# Reshaping a nanobody against L-rhamnose mutarotase

Our target is L-rhamnose mutarotase from Clostridia, an enzyme that interconverts the α and β forms of rhamnose. The site we are looking at brings together a helical surface, several strand residues and a long loop.

Here is the target: MERVAFRLKLRPGKKEEYKKMHDEIWPEMLAVLAEAKISNYTIWCSGDDLFGYYEVPDRNHSNRVLASSPVIARWNEVMANIYYPDIDPETGTVREMELMFKYNLTE

And here is our starting nanobody: QVQLQESGGGLVQPGGSLRLSCAASGFTFSLYIMGWFRQAPGKEREFVAASVSSVRYTNYADSVKGRFTISTDNAKNTVYLQMNSLNSGDTAVYYCAAQSILVGVPLSEELANYWGQGTQVTVSS

Backbone model:
Amino acid sequence: MERVAFRLKLRPGKKEEYKKMHDEIWPEMLAVLAEAKISNYTIWCSGDDLFGYYEVPDRNHSNRVLASSPVIARWNEVMANIYYPDIDPETGTVREMELMFKYNLTE
Amino acid sequence: QVQLQESGGGLVQPGGSLRLSCAASGFTFSLYIMGWFRQAPGKEREFVAASVSSVRYTNYADSVKGRFTISTDNAKNTVYLQMNSLNSGDTAVYYCAAQSILVGVPLSEELANYWGQGTQVTVSS
Repeated sequence: MERVAFRLKLRPGKKEEYKKMHDEIWPEMLAVLAEAKISNYTIWCSGDDLFGYYEVPDRNHSNRVLASSPVIARWNEVMANIYYPDIDPETGTVREMELMFKYNLTE
Repeated sequence: QVQLQESGGGLVQPGGSLRLSCAASGFTFSLYIMGWFRQAPGKEREFVAASVSSVRYTNYADSVKGRFTISTDNAKNTVYLQMNSLNSGDTAVYYCAAQSILVGVPLSEELANYWGQGTQVTVSS
């Protein structure tokens, strides 16, 4: 099981809109997450900072599903006015966080 | 309606220079890693260079480091490849590509969302 933690930034004043978009998430978005075999996906907010966590059996598979999905592409375009990625200048991609501790996880 | 349009290819002498352009439309430019791949006759398509318009991220294939420079003009949604000190090994069709920065991995042929049609670069005396 691979574990992914990442950071995003809310645009100013967009927290409630961000929450609403996820409370009313498109059914086809849920289908893409299932196809990618993403589980235990949570997103947390503090101020304008967003922190996401999810689990996948095979990150190469999940990356292929997400990259090829027109549903994901549409979602990202809609969400561009609500948040922006916290870009890691060393990798040019969304900033991921290092796992520092785990307890009682099946592996 | 997503379009990546390459231009600037052509015939050039060894040691010469060319500048390729890729105009992008139909997507939010800042959400993508922009980059270049190339395919020589009878070879697999290979990575050349990548950049992200919102940060100072660039990455280059070893074979082009020091000779090629990737850059972007965010106002024009355009990515450039400045190619200097060209040699016969640089002869190829050059393709512009875009990959979501949200995928969390560097630009790759497998994960790129969008591709241009390619522009031919030929280095011969």

We number each chain sequentially, with no antibody numbering scheme. On the target, the helical part of the site runs from R59 to A80, and the loop from Y83 to E96. Every structure and binding outcome you will meet is a computed prediction, with nothing measured at the bench.

In each round, a script mutates the best design so far, which we call the template. The mutations fall in the nanobody's binding loops, CDR1, CDR2 and CDR3.

## Round 1: Y32N+I33L+E110K

We begin with Y32N+I33L+E110K. In CDR1, Y32 grazes target E77 and I33 rests on target T93. In CDR3, E110 forms a salt bridge with target R64.

Predicted binding is sharply reduced, and the nanobody can no longer be placed reliably. Lysine would turn an attraction to R64 into a repulsion, which makes it a reasonable suspect, but we cannot separate the three mutations.

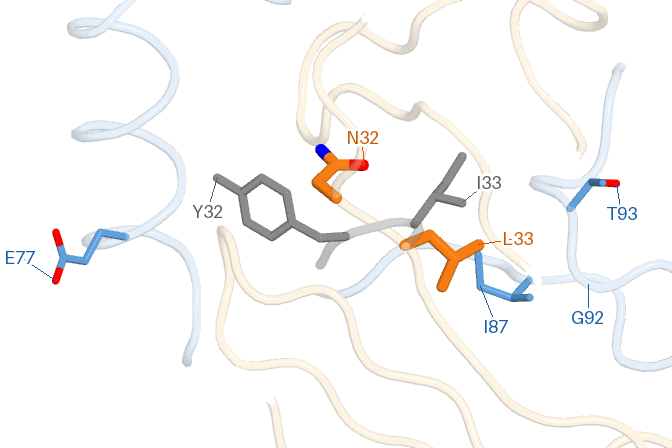
I33L and Y32N are shown with old side chains in gray, new ones in orange, and target E77, I87, G92 and T93 in blue. These views use one predicted model apiece and draw its polar contacts as dashes; only those that persist from model to model count as bonds in the text.

## Round 2: L31V+V55R+L111Q

Now take L31V+V55R+L111Q. L31 lies against target N76 and P85, V55 against target I87, and L111 against target N63, R64 and A67.

The combination is predicted to impair binding severely, leaving no trustworthy complex to inspect. Shortening one hydrophobic side chain and making two others polar probably removes too much packing at once.

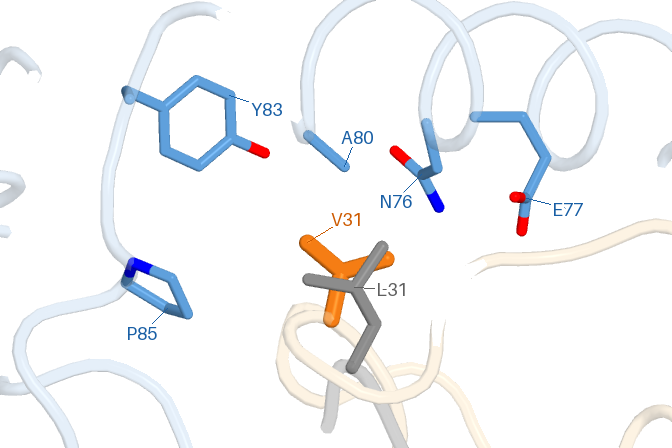
L31V is shown beside target N76, E77, A80, Y83 and P85.

## Round 3: F27Y

F27Y adds a hydroxyl to a CDR1 ring that only brushes target E77.

This is expected to reduce affinity greatly, and no dependable binding arrangement emerges. That faint contact does not explain the loss. Perhaps the phenylalanine supports the shape of CDR1 from within.

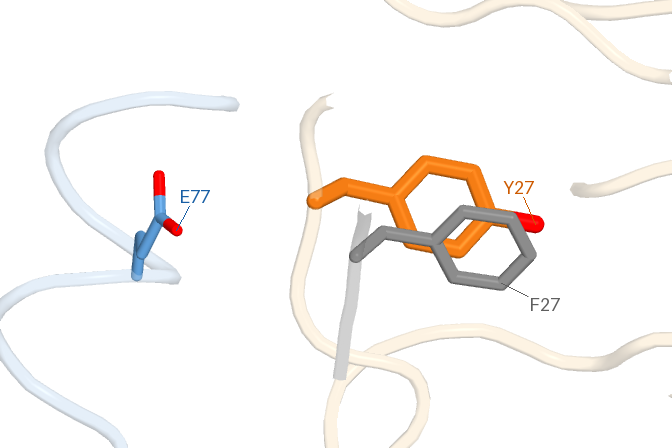
F27Y is shown near target E77.

## Round 4: P106S

P106S replaces a CDR3 proline in marginal contact with target T93.

Predicted binding is heavily reduced, with the nanobody's position again uncertain. Proline restricts the backbone, so serine may loosen a loop shape that the interface needs. Our template is still the starting design.

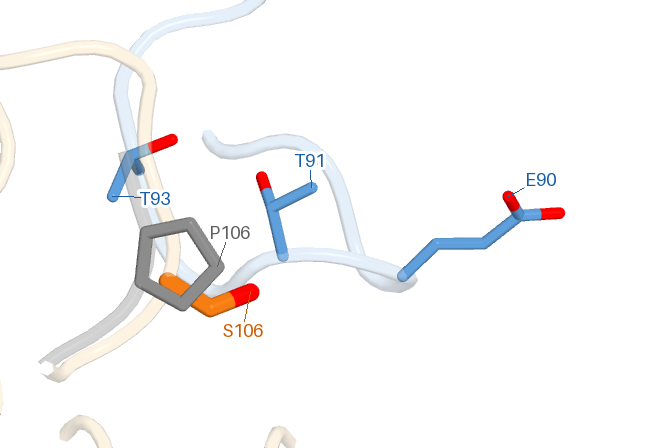
P106S appears with target E90, T91 and T93.

## Round 5: I101V

I101V trims one carbon from a CDR3 residue that sits against target P85 and I87 and shares a backbone-to-backbone hydrogen bond with target V94.

Predicted binding is improved, and I101V enters the template. Valine keeps all those contacts, while its neighbour L102 now reaches target V94. The smaller branched side chain may let the loop settle more comfortably.

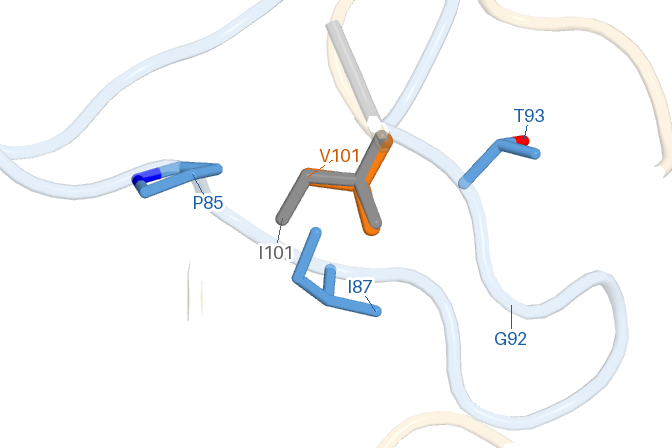
I101V is shown against target P85, I87, G92 and T93.

## Round 6: V105T

With V105T, we swap a methyl for a hydroxyl on a CDR3 residue that skims target N63 and T93.

Predicted binding is essentially unchanged, so we keep valine. Threonine makes the same light contacts, and its similar shape presumably suffices where so little is pressed against the target.

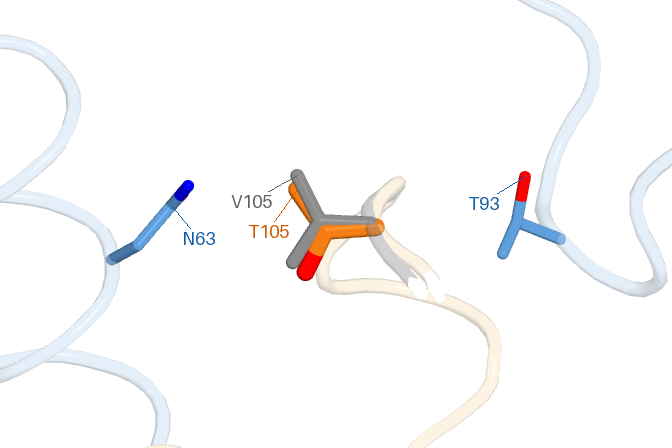
V105T appears beside target N63 and T93.

## Round 7: S54D

Over in CDR2, S54D puts a negative charge where serine just reaches target I87.

Expected affinity stays about level, and the template stands. Aspartate finds no lasting partner on the target, which suggests that its charge is left in solvent.

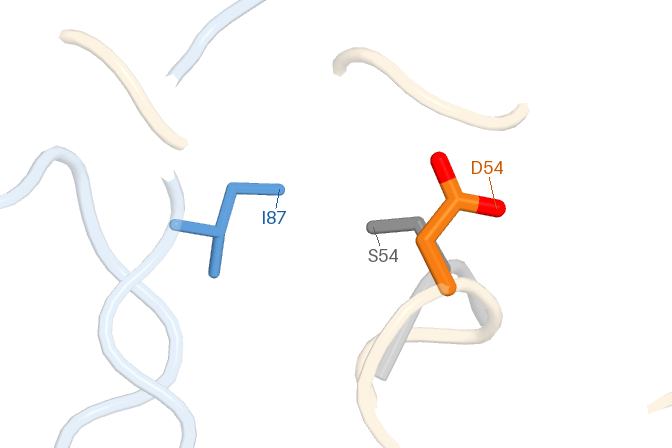
S54D is shown near target I87.

## Round 8: N113Q

N113Q lengthens a CDR3 amide side chain that hydrogen-bonds to the backbone of target A67.

The mutation is expected to enhance affinity, and we carry it forward alongside I101V. Glutamine gives up the hydrogen bond and lies against target S68 instead. Its longer reach may fit this helix end better, although the contacts alone offer no clear explanation.

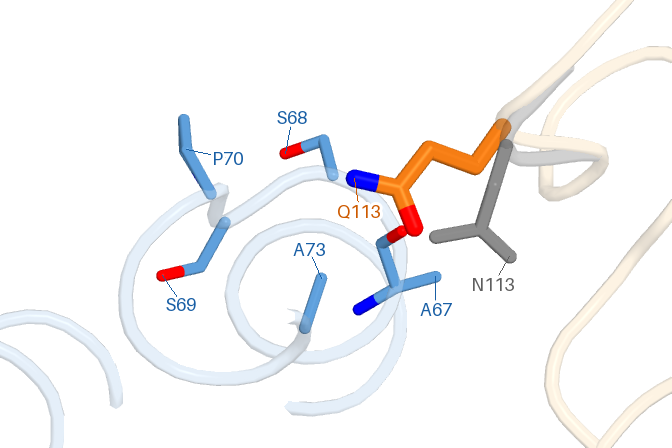
N113Q is shown with target A67, S68, S69, P70 and A73.

## Round 9: I33G

What happens if we remove a side chain altogether? I33G does that to the CDR1 isoleucine resting on target T93.

Predicted binding is about the same, and the mutation is not kept. Glycine has no persistent contact, while the nanobody's L31 picks up target E77. Either that compensates, or the isoleucine contributes little.

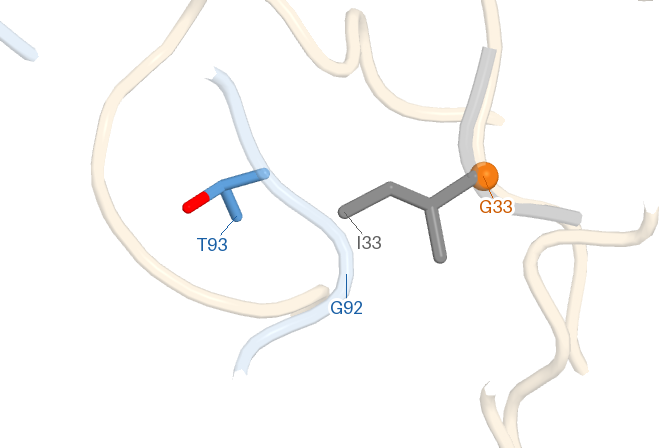
I33G appears next to target G92 and T93.

## Round 10: I33L+V103L+G104R

Next comes I33L+V103L+G104R. I33, you recall, meets target T93. In CDR3, V103 lies on target N63 and A67, and G104 makes only glancing contact with target R59, T93, V94 and E96.

Together they are predicted to improve binding, and all three join the template. L33 covers target G92 as well as T93. L103 retains the valine's contacts and adds a hydrogen bond from its backbone to target N63. R104 stretches across target F6, V94 and E96, with a hydrogen bond to Y54 and a salt bridge to E96, though it approaches the target's positive R59. Elsewhere, Q113 gains target A67 and L102 loses target P85.

Fuller packing may explain the gain, but this round cannot tell us which mutation matters.

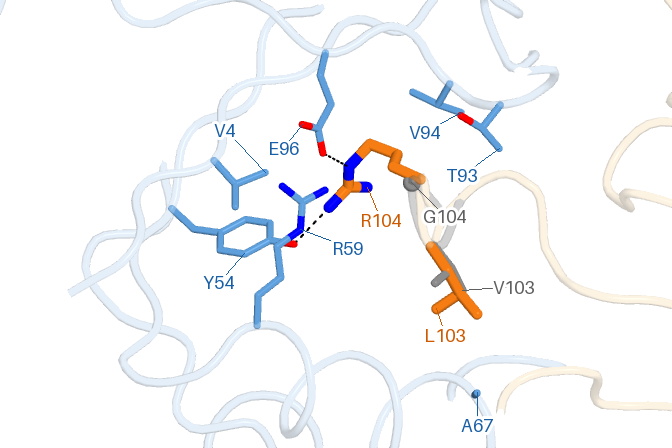
G104R and V103L are shown among target V4, Y54, R59, A67, T93, V94 and E96.

## Round 11: L31D+V52I+L102Q

L31D+V52I+L102Q involves all three loops. L31 contacts target N76 and P85, V52 contacts target G92, and L102 contacts target N76 and V94.

Here predicted binding is greatly reduced. D31 holds only P85, and I52 merely brushes target I87 and G92. Q102 trades its packing for a hydrogen bond to target Y83, and L103 loses its bond to target N63. Some new packing by V101 and L103 does not make up the difference. A likely cost is putting polar groups where two leucines sit against the target.

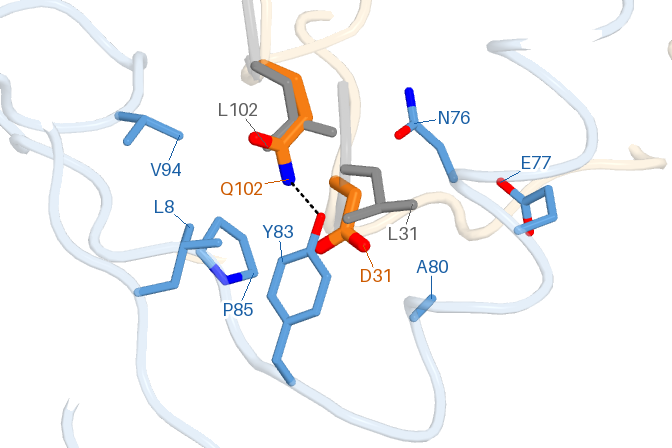
L102Q and L31D appear with target L8, N76, E77, A80, Y83, P85 and V94.

## Round 12: L31Q+L33Q+V55L

Consider L31Q+L33Q+V55L. In the template, L31 meets target N76 and P85, L33 meets target G92 and T93, and V55 meets target I87 and P89.

We see a large drop in expected affinity. Q31 shifts to target A80 and P85, Q33 hydrogen-bonds to the backbone of target G92, and L55 keeps only I87. The disturbance spreads: Y57 loses target P89, L102 loses target V94, and L103 loses its bond to target N63. The new hydrogen bond apparently cannot repay the lost fit, though no single mutation can be blamed.

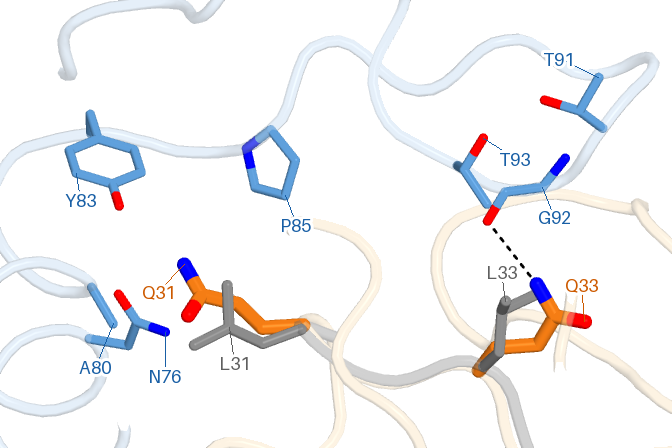
L31Q and L33Q are shown with target N76, A80, Y83, P85, T91, G92 and T93.

## Round 13: R56N

R56N removes a positive charge from CDR2, where the arginine scarcely reaches target P89.

This leaves predicted binding effectively unchanged, and arginine stays. Asparagine makes the same faint contact, as we might expect at the rim of an interface.

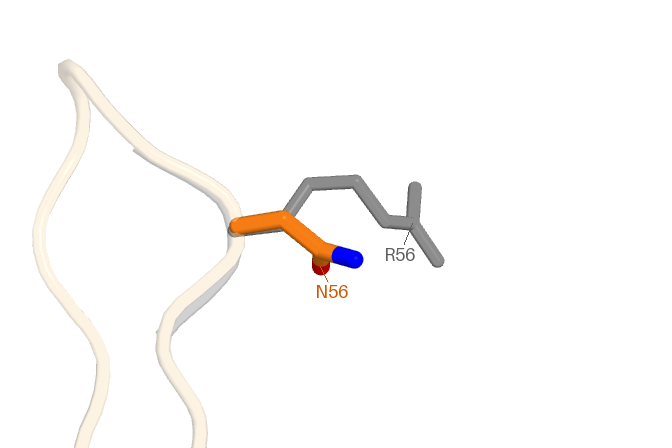
R56N is shown with no target residue close enough to draw.

## Round 14: L102F

L102F puts an aromatic ring in place of the CDR3 leucine that touches target N76 and V94.

The mutation is predicted neither to improve nor to impair binding appreciably, so leucine remains. Phenylalanine keeps both contacts and adds target L8, Y83 and P85, while L103 gains target L66. There seems to be room for a larger hydrophobic group, but touching more residues earns no clear advantage.

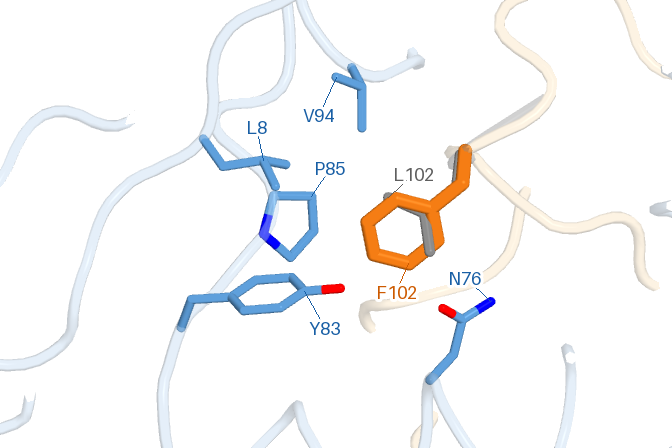
L102F is shown among target L8, N76, Y83, P85 and V94.

## Round 15: R104N

R104N shortens and neutralizes the CDR3 arginine that lies across target F6 and V94, bonds to target Y54 and pairs with target E96.

Predicted binding is reduced, and we keep the template. Asparagine hydrogen-bonds to E96 and the V94 backbone, but loses F6, Y54 and the salt bridge. L33 also loses target T93, L102 loses target V94, and L103 loses its bond to target N63. Satisfying the short amide may pull the neighbouring residues out of position.

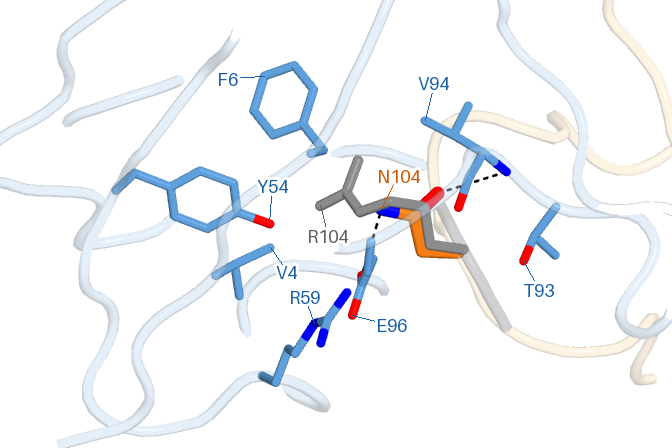
R104N appears with target V4, F6, Y54, R59, T93, V94 and E96.

## Round 16: R104G

R104G takes away that same arginine, with its links to target F6, Y54, V94 and E96, and restores the original glycine.

Predicted binding is roughly unchanged, and the template retains arginine. Glycine only skims the target, while L103 moves its backbone hydrogen bond from target N63 to R59 and gains target L66.

So the arginine is dispensable, perhaps because desolvation and repulsion from R59 offset its contacts. That points to I33L, V103L or both for the gain in round 10. It also suggests that asparagine carries a cost of its own, beyond the missing salt bridge.

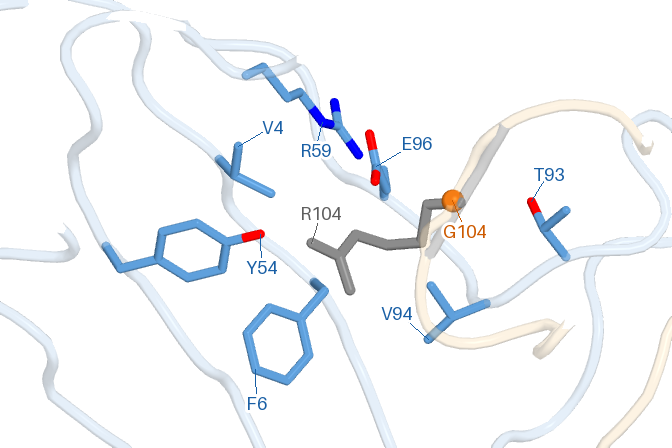
R104G appears with target V4, F6, Y54, R59, T93, V94 and E96.

## Round 17: S54R

S54R brings a long, positive side chain to the CDR2 serine that grazes target I87.

Expected affinity hardly moves, and serine stays. Like aspartate, arginine makes no stable contact, so this position seems indifferent to charge.

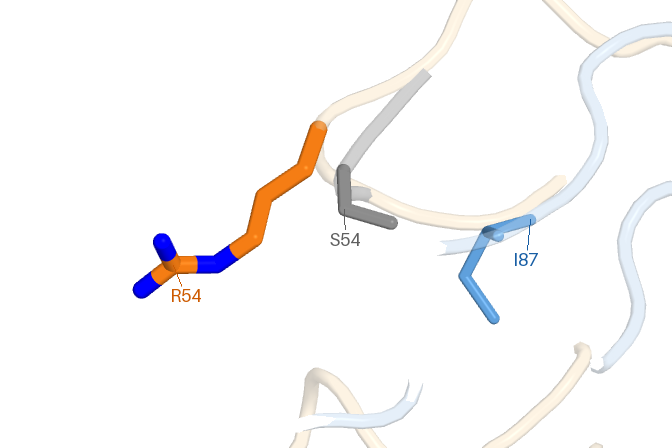
S54R is shown near target I87.

## Round 18: L31V+R56A+V101S

Now we have L31V+R56A+V101S. L31 rests on target N76 and P85, and R56 brushes target P89. V101 sits against target P85 and I87, with its backbone bonded to target V94.

The set is predicted to impair binding substantially and is not adopted. V31 loses N76, and S101 loses P85 despite keeping the backbone bond. L33 also lets go of target T93, and L103 of target N63. Since position 56 tolerates asparagine, thinner packing at 31 and 101 is the likelier cause, though neither mutation is tested alone.

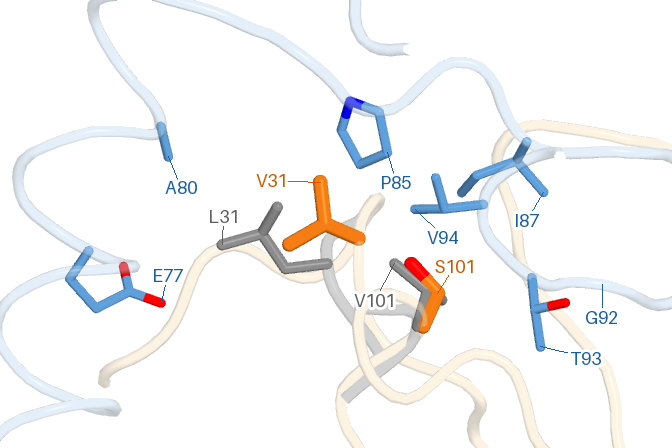
V101S and L31V are shown with target E77, A80, P85, I87, G92, T93 and V94.

## The resulting design and what the target asks for

Our best design is the template from round 10, carrying I33L+I101V+V103L+G104R+N113Q. Its predicted binding is greatly improved over the start, and its interface is modelled with confidence.

Here is its sequence: QVQLQESGGGLVQPGGSLRLSCAASGFTFSLYLMGWFRQAPGKEREFVAASVSSVRYTNYADSVKGRFTISTDNAKNTVYLQMNSLNSGDTAVYYCAAQSVLLRVPLSEELAQYWGQGTQVTVSS

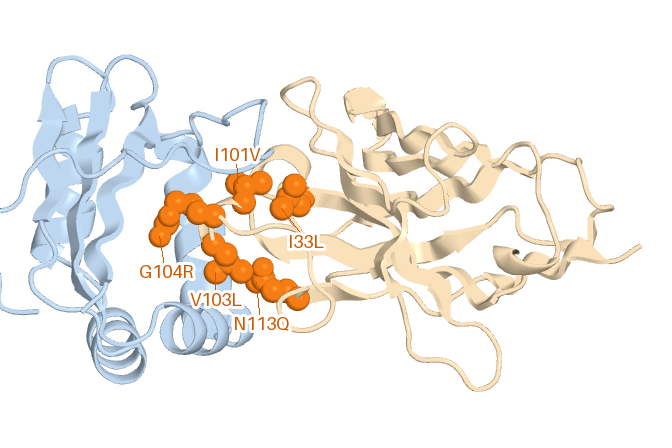
The whole complex shows the target in pale blue and the nanobody in pale orange, with side chains that differ from the start as orange spheres.

What should you take away? The predictions favor hydrophobic side chains against the target patch formed by N76, P85, I87 and V94. On the nanobody, that means leucine at 31, leucine or phenylalanine at 102, and a compact valine at 101, whose backbone bonds to target V94. The nanobody's L33, V52, V55 and Y57 cover the target loop from I87 to T93.

Along the target's helices, the favored design places L103 and L111 against N63, pairs E110 with R64, and bonds T28 to E77, although T28 is never varied. Glutamine is preferred to asparagine at nanobody position 113. Position 104 accepts arginine or glycine, and positions 54, 56 and 105 tolerate the substitutions we have seen.

The predictions argue against asparagine at 104, and against F27Y and P106S, which may disturb loop shape. With less certainty, because these mutations come in groups, they also discourage reversing the charge at 110, shrinking L31, or making the hydrophobic contact positions polar. Above all, they favor preserving close nonpolar packing over trading it for new hydrogen bonds.